Substitutions in a minibinder against a flavin reductase family protein

The target is a flavin reductase family protein.

Target sequence: MIAKPRIQPDPQQSRRTSTPGAHHFRGSLGKFATGVAIVTFDGVTKRHGITVNSFTSVSMEPPLVLVSIARSTKAHDELAGRPFTVNILGAEQQQLAMHFAGRPGPEPLWVEGGTAPRLSNVLAYFECRPWAAYDGGDHTLYLGEVADFNYRNGDALAFANSRFTTIPESLLGMEDLL

Starting binder sequence: SREFSLAELESLGRRLAEALYAVAKGKEAEEEVHRVLKFMPEMSAEELQAFYAGLNEGAQELINS

This is the structural model for those sequences.
């Protein structure tokens, strides 16, 4: 059996910066660029989605990703031990993020993934098998082993300073000039 | 009273990234994961953002190494 290709996240090489402007720019992007993701899965009672602003690629071998889920959510109670998808949202998907953050809107379009359900037309997705869970107090940190993934081009949805905003795809290219 | 600066929280996030990377490689680092996570319940939202920034930066460096 040949596993699906491992995730190759666009690696940020450690690089020397020679100007304060480059550090300020990346610092501003970091404050700005907490991406927006939705964790989706089939639970016991229903299909769930929950909007999160934490996502970390932990390892390439094995391919592991991490999300943090608040214990206070209904989705948290039903996630344990189940496969799930991390859906990274594009800039045009703010309404979808709000839907799964407790401000319901139009019904989302679901895609039946081979490992876990996912949302249609997201910027990227990682379908995961459960790998580990760690107690973080009022959150649980879930590690997923990526079974399937893909991405598209597009601007990213971000959340910063209590509001949604965007990170243009072209802005990411500017980091190479600093 | 203040317990951590934002820079210290970024460093804690980096420590978590290193510990999780070690666990992923089959090394004994579970105690370090738990030692770092003990501080999470005390963090405010701003503090958690700094912690996650360190976690993401540390993880990216390890993957790129």
């Amino acid at each position: 059996m040949i596993a699906k290709p491992r995730i190759q996240p666009d690696p940020q090489q450690s690089r020397r910066t020679s100007t304060p402007g480059a550090h300020h720019f990346r610092g501003s992007l970091g404050k700005f660029a907490t991406g927006v993701a939705i964790v989706t899965f089939d639970g016991v009672t229903k299909r769930h989605g929950i909007t999160v602003n934490s996502f970390t690629s932990v390892s390439m071998e094995p391919p592991l990703v991490l999300v943090s889920i608040a214990r206070s959510t209904k989705a948290h109670d039903e996630l344990a031990g189940r496969p799930f998808t991390v859906n990274i949202l594009g800039a045009e998907q703010q309404q979808l993020a709000m839907h799964f953050a407790g401000r319901p809107g139009p019904e989302p379009l679901w895609v039946e993934g081979g490992t876990a359900p996912r949302l249609s037309n997201v910027l990227a997705y990682f379908e995961c098998r459960p790998w580990a869970a760690y107690d973080g107090g009022d959150h649980t940190l879930y590690l997923g082993e990526v079974a399937d993934f893909n991405y598209r081009n597009g601007d990213a949805l971000a959340f910063a300073n209590s509001r949604f905003t965007t990170i243009p795809e072209s802005l990411l290219g500017m980091e190479d000039l600093l | 009273s203040r317990e951590f600066s934002l820079a210290e929280l970024e460093s804690l996030g980096r420590r978590l990234a290193e510990a999780l990377y070690a666990v992923a490689k089959g090394k004994e680092a579970e105690e370090e994961v738990h030692r770092v996570l003990k501080f999470m319940p005390e963090m405010s939202a701003e503090e958690l953002q700094a912690f996650y920034a360190g976690l993401n930066e540390g993880a990216q460096e390890l993957i790129n190494s």

All structures and binding outcomes here are computed, and none is measured.

1. Binder L37 in helix 2 rests against target Y134, and binder Y52 in helix 3 hydrogen-bonds to target S68. What follows from L to R at position 37 with Y to M at position 52? Prediction: The modelled interface deteriorates sharply, and the starting design stays. The mutant cannot be placed reliably, perhaps because a charge enters a nonpolar contact, a hydroxyl disappears, or both.

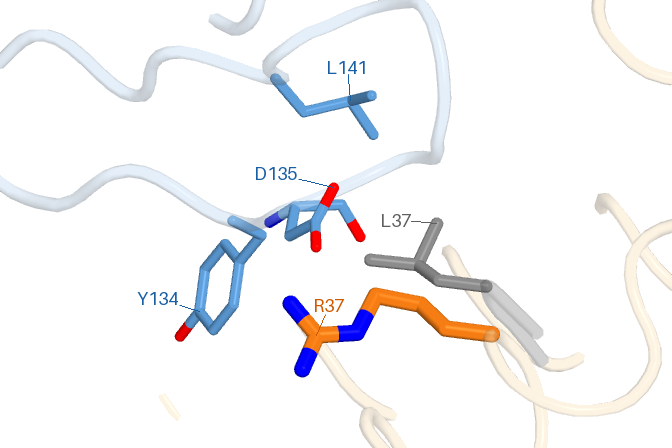
L to R at position 37, overlaid on the earlier pose, with the old side chain gray, the new one orange and target Y134, D135 and L141 blue. The close-ups each come from a single predicted structure, whose polar contacts are dashed; some don't hold up in repeat predictions, and the text doesn't count them.

2. Binder H34 in helix 2 lies against target Y134. How does H to Q at position 34 fare? Prediction: The substitution is computed to be favorable and is carried forward. Q34 only grazes Y134, but the binder shifts and its Y52 gains packing against target S68, so the benefit may come from a better overall fit.

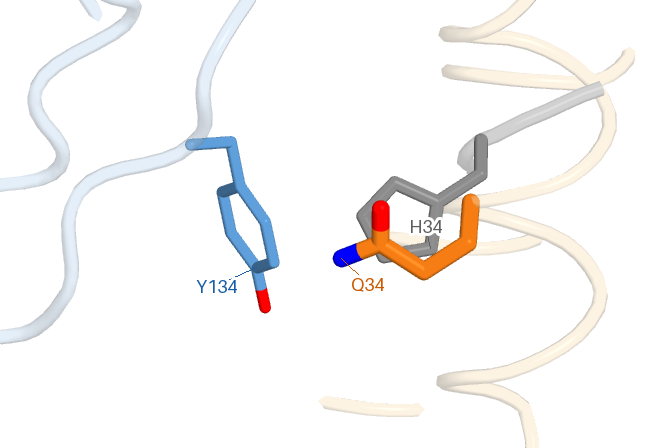
H to Q at position 34, with target Y134.

3. Binder L6 in helix 1 and E57 in helix 3 make no consistent target contact. What about L to E at position 6 with E to Y at position 57? Prediction: The modelled interface improves, and both substitutions are kept. E6 brushes target K31, Y57 finds no lasting partner, and binder P41 gains contact with target G136. Charge attraction to K31 may help, but neither substitution is tested alone.

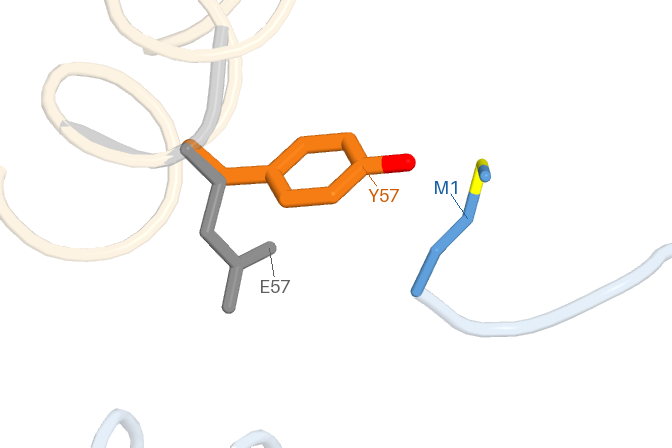
E to Y at position 57, overlaid on the new pose, with target M1.

4. Binder K25 in helix 1 hydrogen-bonds to the backbone of target E61, while binder Y52 lies against target S54 and S68, bonding to the latter. What do K to N at position 25 and Y to S at position 52 do? Prediction: The pair is predicted to be strongly deleterious and is dropped. No dependable pose emerges, and the shorter side chains plausibly cannot reach the old partners.

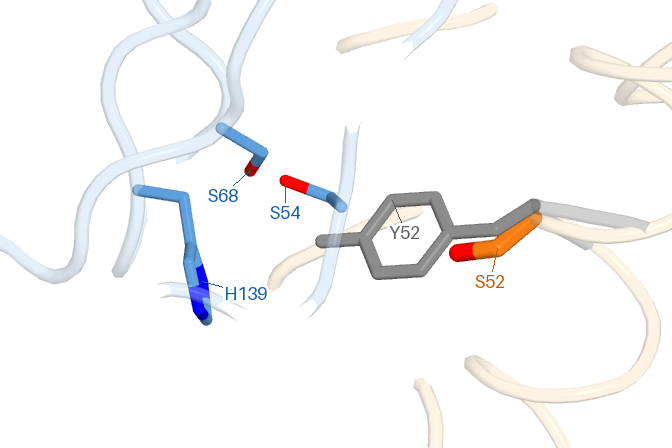
Y to S at position 52, overlaid on the earlier pose, with target N53, S54, S68 and H139.

5. Binder K25 bonds to the target backbone at E61, and binder A59 in helix 3 skims target T56, S57 and V58. How do K to H at position 25 and A to K at position 59 fare? Prediction: A much weaker binder is expected, and neither is kept. Its placement is uncertain. Histidine may miss the backbone bond, or lysine may crowd the target strand.

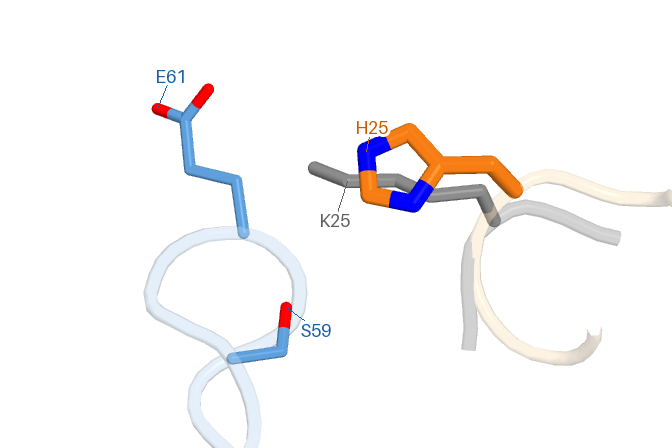
K to H at position 25, overlaid on the earlier pose, with target S59 and E61.

6. Binder A53 in helix 3 has no regular target partner. What is the effect of A to S at position 53? Prediction: It is computed to be highly unfavorable, so alanine stays. S53 also lacks a partner, and the contacts do not explain the result. Serine's lower helix propensity is one possibility.

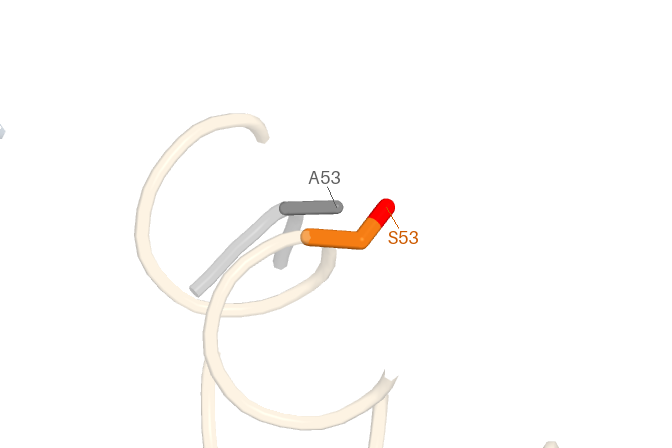
A to S at position 53, with no target residue close enough to draw.

7. Binder L20 in helix 1 contacts target V58 and Y134, and binder E30 in helix 2 both touches and hydrogen-bonds to Y134. What happens with L to Y at position 20 and E to I at position 30? Prediction: The modelled interface deteriorates greatly, and the mutant is discarded. It has no trustworthy pose. Tyrosine may be too bulky, or position 30 may need a polar group.

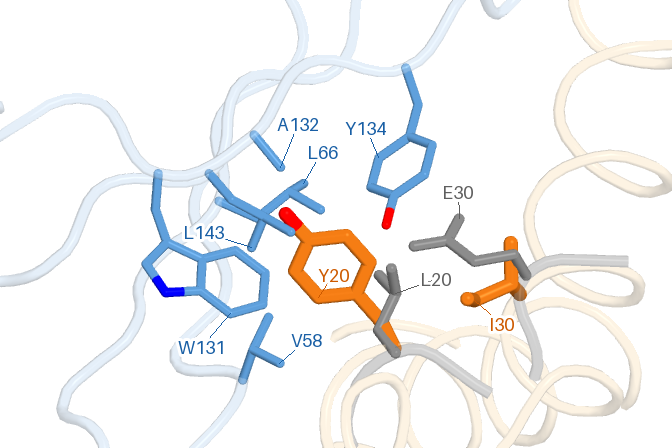
L to Y at position 20 and E to I at position 30, overlaid on the earlier pose, with target residues including V58, L66 and Y134.

8. Binder P41 in helix 2 sits against target loop residue G136, and binder Y52 engages target S54 and S68. What about P to Q at position 41 with Y to R at position 52? Prediction: This mutant is expected to be a far weaker binder than the best design so far. Its pose is unresolved. Flexible, charged arginine may replace the aromatic ring poorly, though losing proline could also contribute.

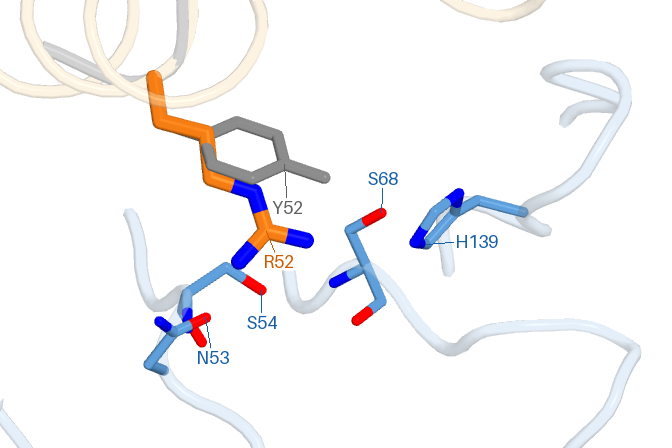
Y to R at position 52, overlaid on the earlier pose, with target N53, S54, S68 and H139.

9. Binder E30 hydrogen-bonds to target Y134, and binder P41 meets target G136. What follows from E to L at position 30 and P to A at position 41? Prediction: Together they are predicted to be very deleterious, and both are dropped. The binder finds no reliable placement. Lost polarity at position 30 or lost loop packing could be responsible.

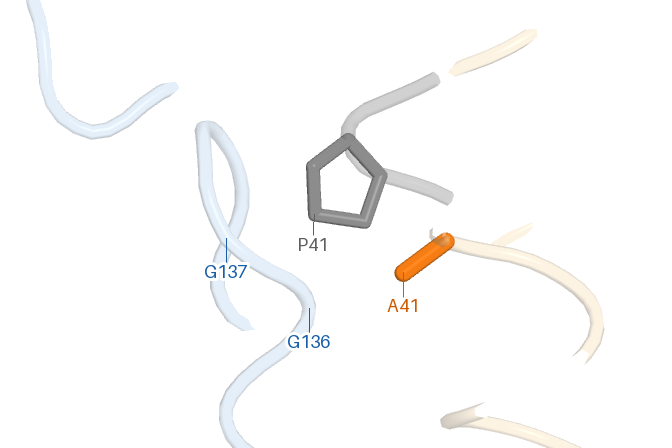
P to A at position 41, overlaid on the earlier pose, with target G136 and G137.

10. Binder Y57 and E61, both in helix 3, lack consistent target contacts. How do Y to I at position 57 and E to Q at position 61 fare? Prediction: The pair is predicted to be roughly neutral and is not adopted. The pose shifts, but neither new residue engages the target, suggesting some tolerance here.

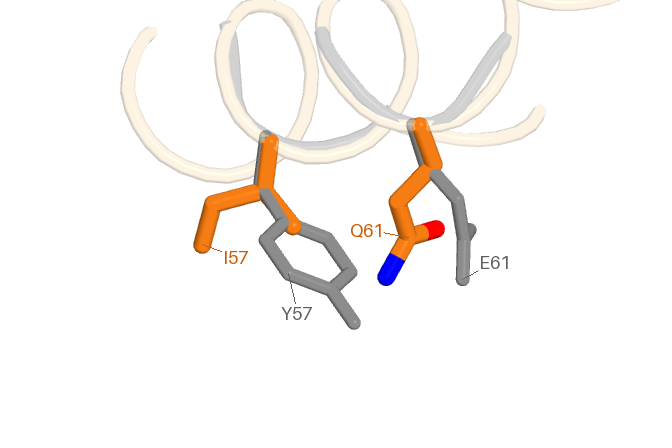
Y to I at position 57 and E to Q at position 61, overlaid on the new pose.

11. At the same two noncontacting binder positions, what do Y to W at position 57 and E to M at position 61 do? Prediction: They are computed to be unfavorable, and the best design so far stands. The binder moves, and neither residue gains a lasting partner, so the contacts leave the loss unexplained.

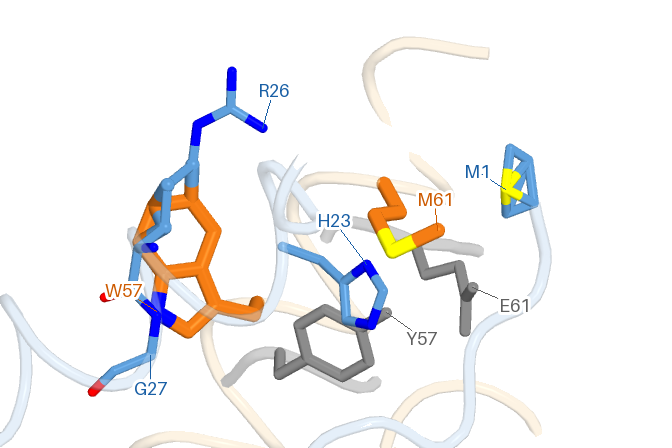
Y to W at position 57 and E to M at position 61, with target M1, H23, R26 and G27.

12. Binder P41 rests on target G136. What does P to S at position 41 do alone? Prediction: The modelled interface deteriorates, so proline stays. S41 only brushes target G136 and G137, and binder M40 loses its packing against G136. The proline ring probably fits this glycine loop better than a small polar side chain does.

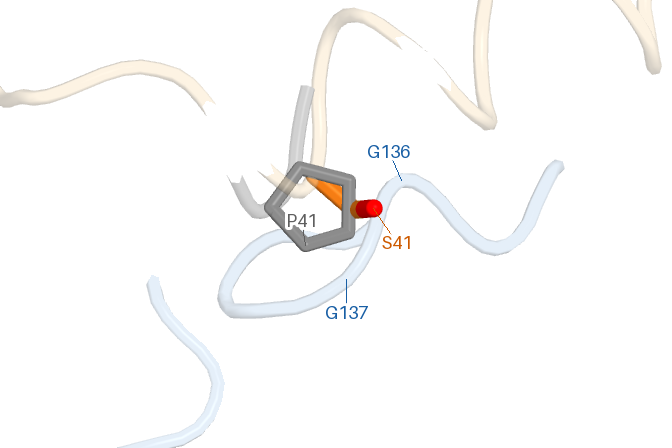
P to S at position 41, overlaid on the new pose, with target G136 and G137.

13. Binder E10 in helix 1 forms a salt bridge with target K31, and binder L48 in helix 3 grazes target H139. What about E to R at position 10 with L to A at position 48? Prediction: A weaker binder is expected, and neither is retained. Both contacts vanish, the pose shifts, and binder P41 loses its packing against target G136. Charge reversal near K31 is a plausible cause, though the smaller alanine may matter too.

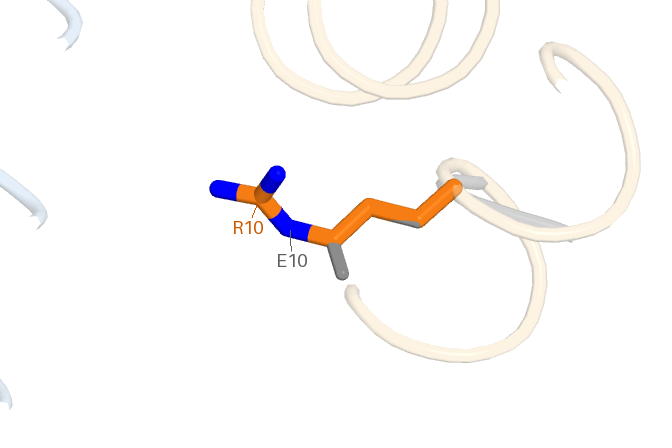
E to R at position 10, overlaid on the new pose.

14. Binder Y21 in helix 1 lightly contacts target V58 and S59. How does Y to I at position 21 fare? Prediction: The substitution is predicted to be severely deleterious and is rejected. No clear pose remains. Such light contacts hardly explain the loss, so the ring may also support the binder's own fold.

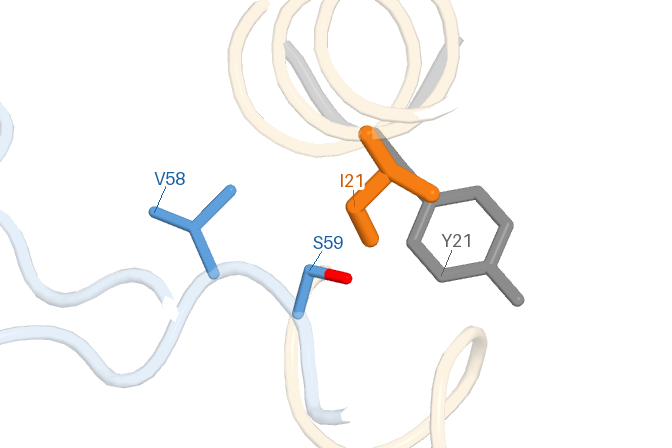
Y to I at position 21, overlaid on the earlier pose, with target V58 and S59.

15. Binder L55 in helix 3 presses against target T56. What happens with L to I at position 55? Prediction: The modelled interface deteriorates steeply, and leucine stays. I55 still contacts T56, but the binder shifts. Branching next to the backbone may disturb how the helix sits on the target strand.

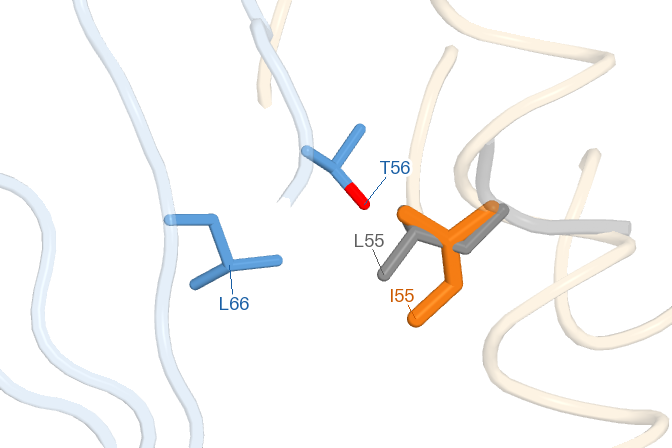
L to I at position 55, overlaid on the new pose, with target T56 and L66.

16. Binder F39 in helix 2 has no consistent target contact, while binder N56 in helix 3 hydrogen-bonds to target T56. What follows from F to N at position 39 and N to S at position 56? Prediction: The pair is computed to be unfavorable and is dropped. N39 finds no partner and S56 merely grazes target T56, although binder Y21 gains packing against target S59. The lost hydrogen bond may be the cause, but position 39 cannot be excluded.

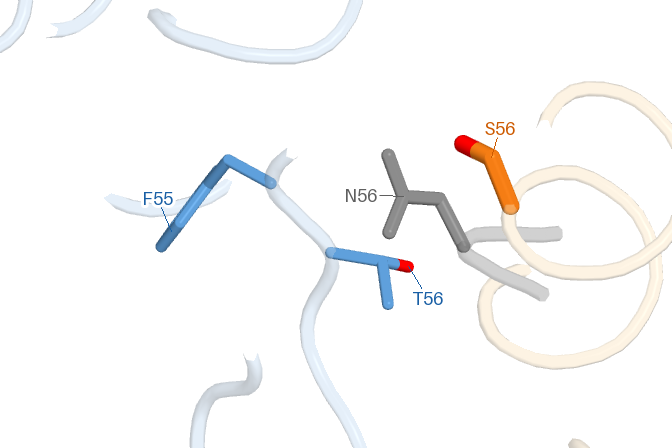
N to S at position 56, with target F55 and T56.

17. Binder E30 and V33 in helix 2 both lie against target Y134, and E30 also hydrogen-bonds to it. What do E to D at position 30 and V to I at position 33 do? Prediction: The pair is predicted to be beneficial, and both are kept. D30 only skims Y134, so that hydrogen bond appears dispensable, while I33 maintains the packing. Binder L20 gains target L66, binder L37 gains target G136, and binder M40 trades target G136 for H139. Better seating of these nonpolar residues may explain the gain, which cannot be assigned to either substitution alone.

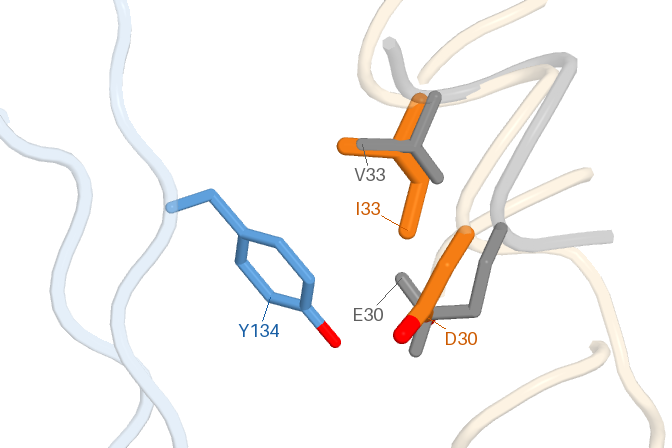
E to D at position 30 and V to I at position 33, with target Y134.

Mutant 17 is the best design overall and is expected to be a far stronger binder than the start. It carries the new residues E6, D30, I33, Q34 and Y57.

Final sequence: SREFSEAELESLGRRLAEALYAVAKGKEADEEIQRVLKFMPEMSAEELQAFYAGLNYGAQELINS

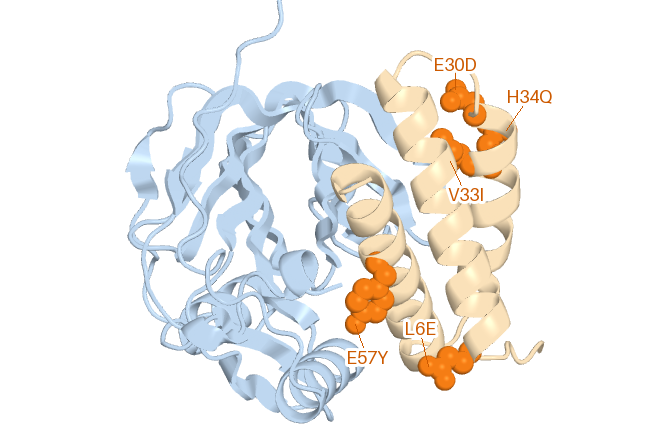
The final complex, with the target pale blue, the binder pale orange and side chains that differ from the start as orange spheres.

The predictions favor aliphatic side chains around target Y134 and the neighboring strands. Binder L20, I33 and L37 all meet Y134, with L20 also covering target V58 and L66. Binder L37 and M40 cover target L141, and binder I63 lies along target S57 to M60. Proline is preferred to serine at binder position 41, beside the target's glycine loop.

They also favor polar groups with enough reach to form hydrogen bonds: binder K25 to the backbone of target E61, binder Q49 to target N53, binder Y52 to target S68, and binder N56 to target T56 and the F55 backbone. Acidic binder residues near target K31 appear suitable.

The clearest binder substitutions to avoid are isoleucine at position 21 or 55 and serine at position 53, each predicted to be very costly alone. Replacing binder K25 or Y52, or making position 30 nonpolar, is also disfavored, although that evidence comes only from paired substitutions.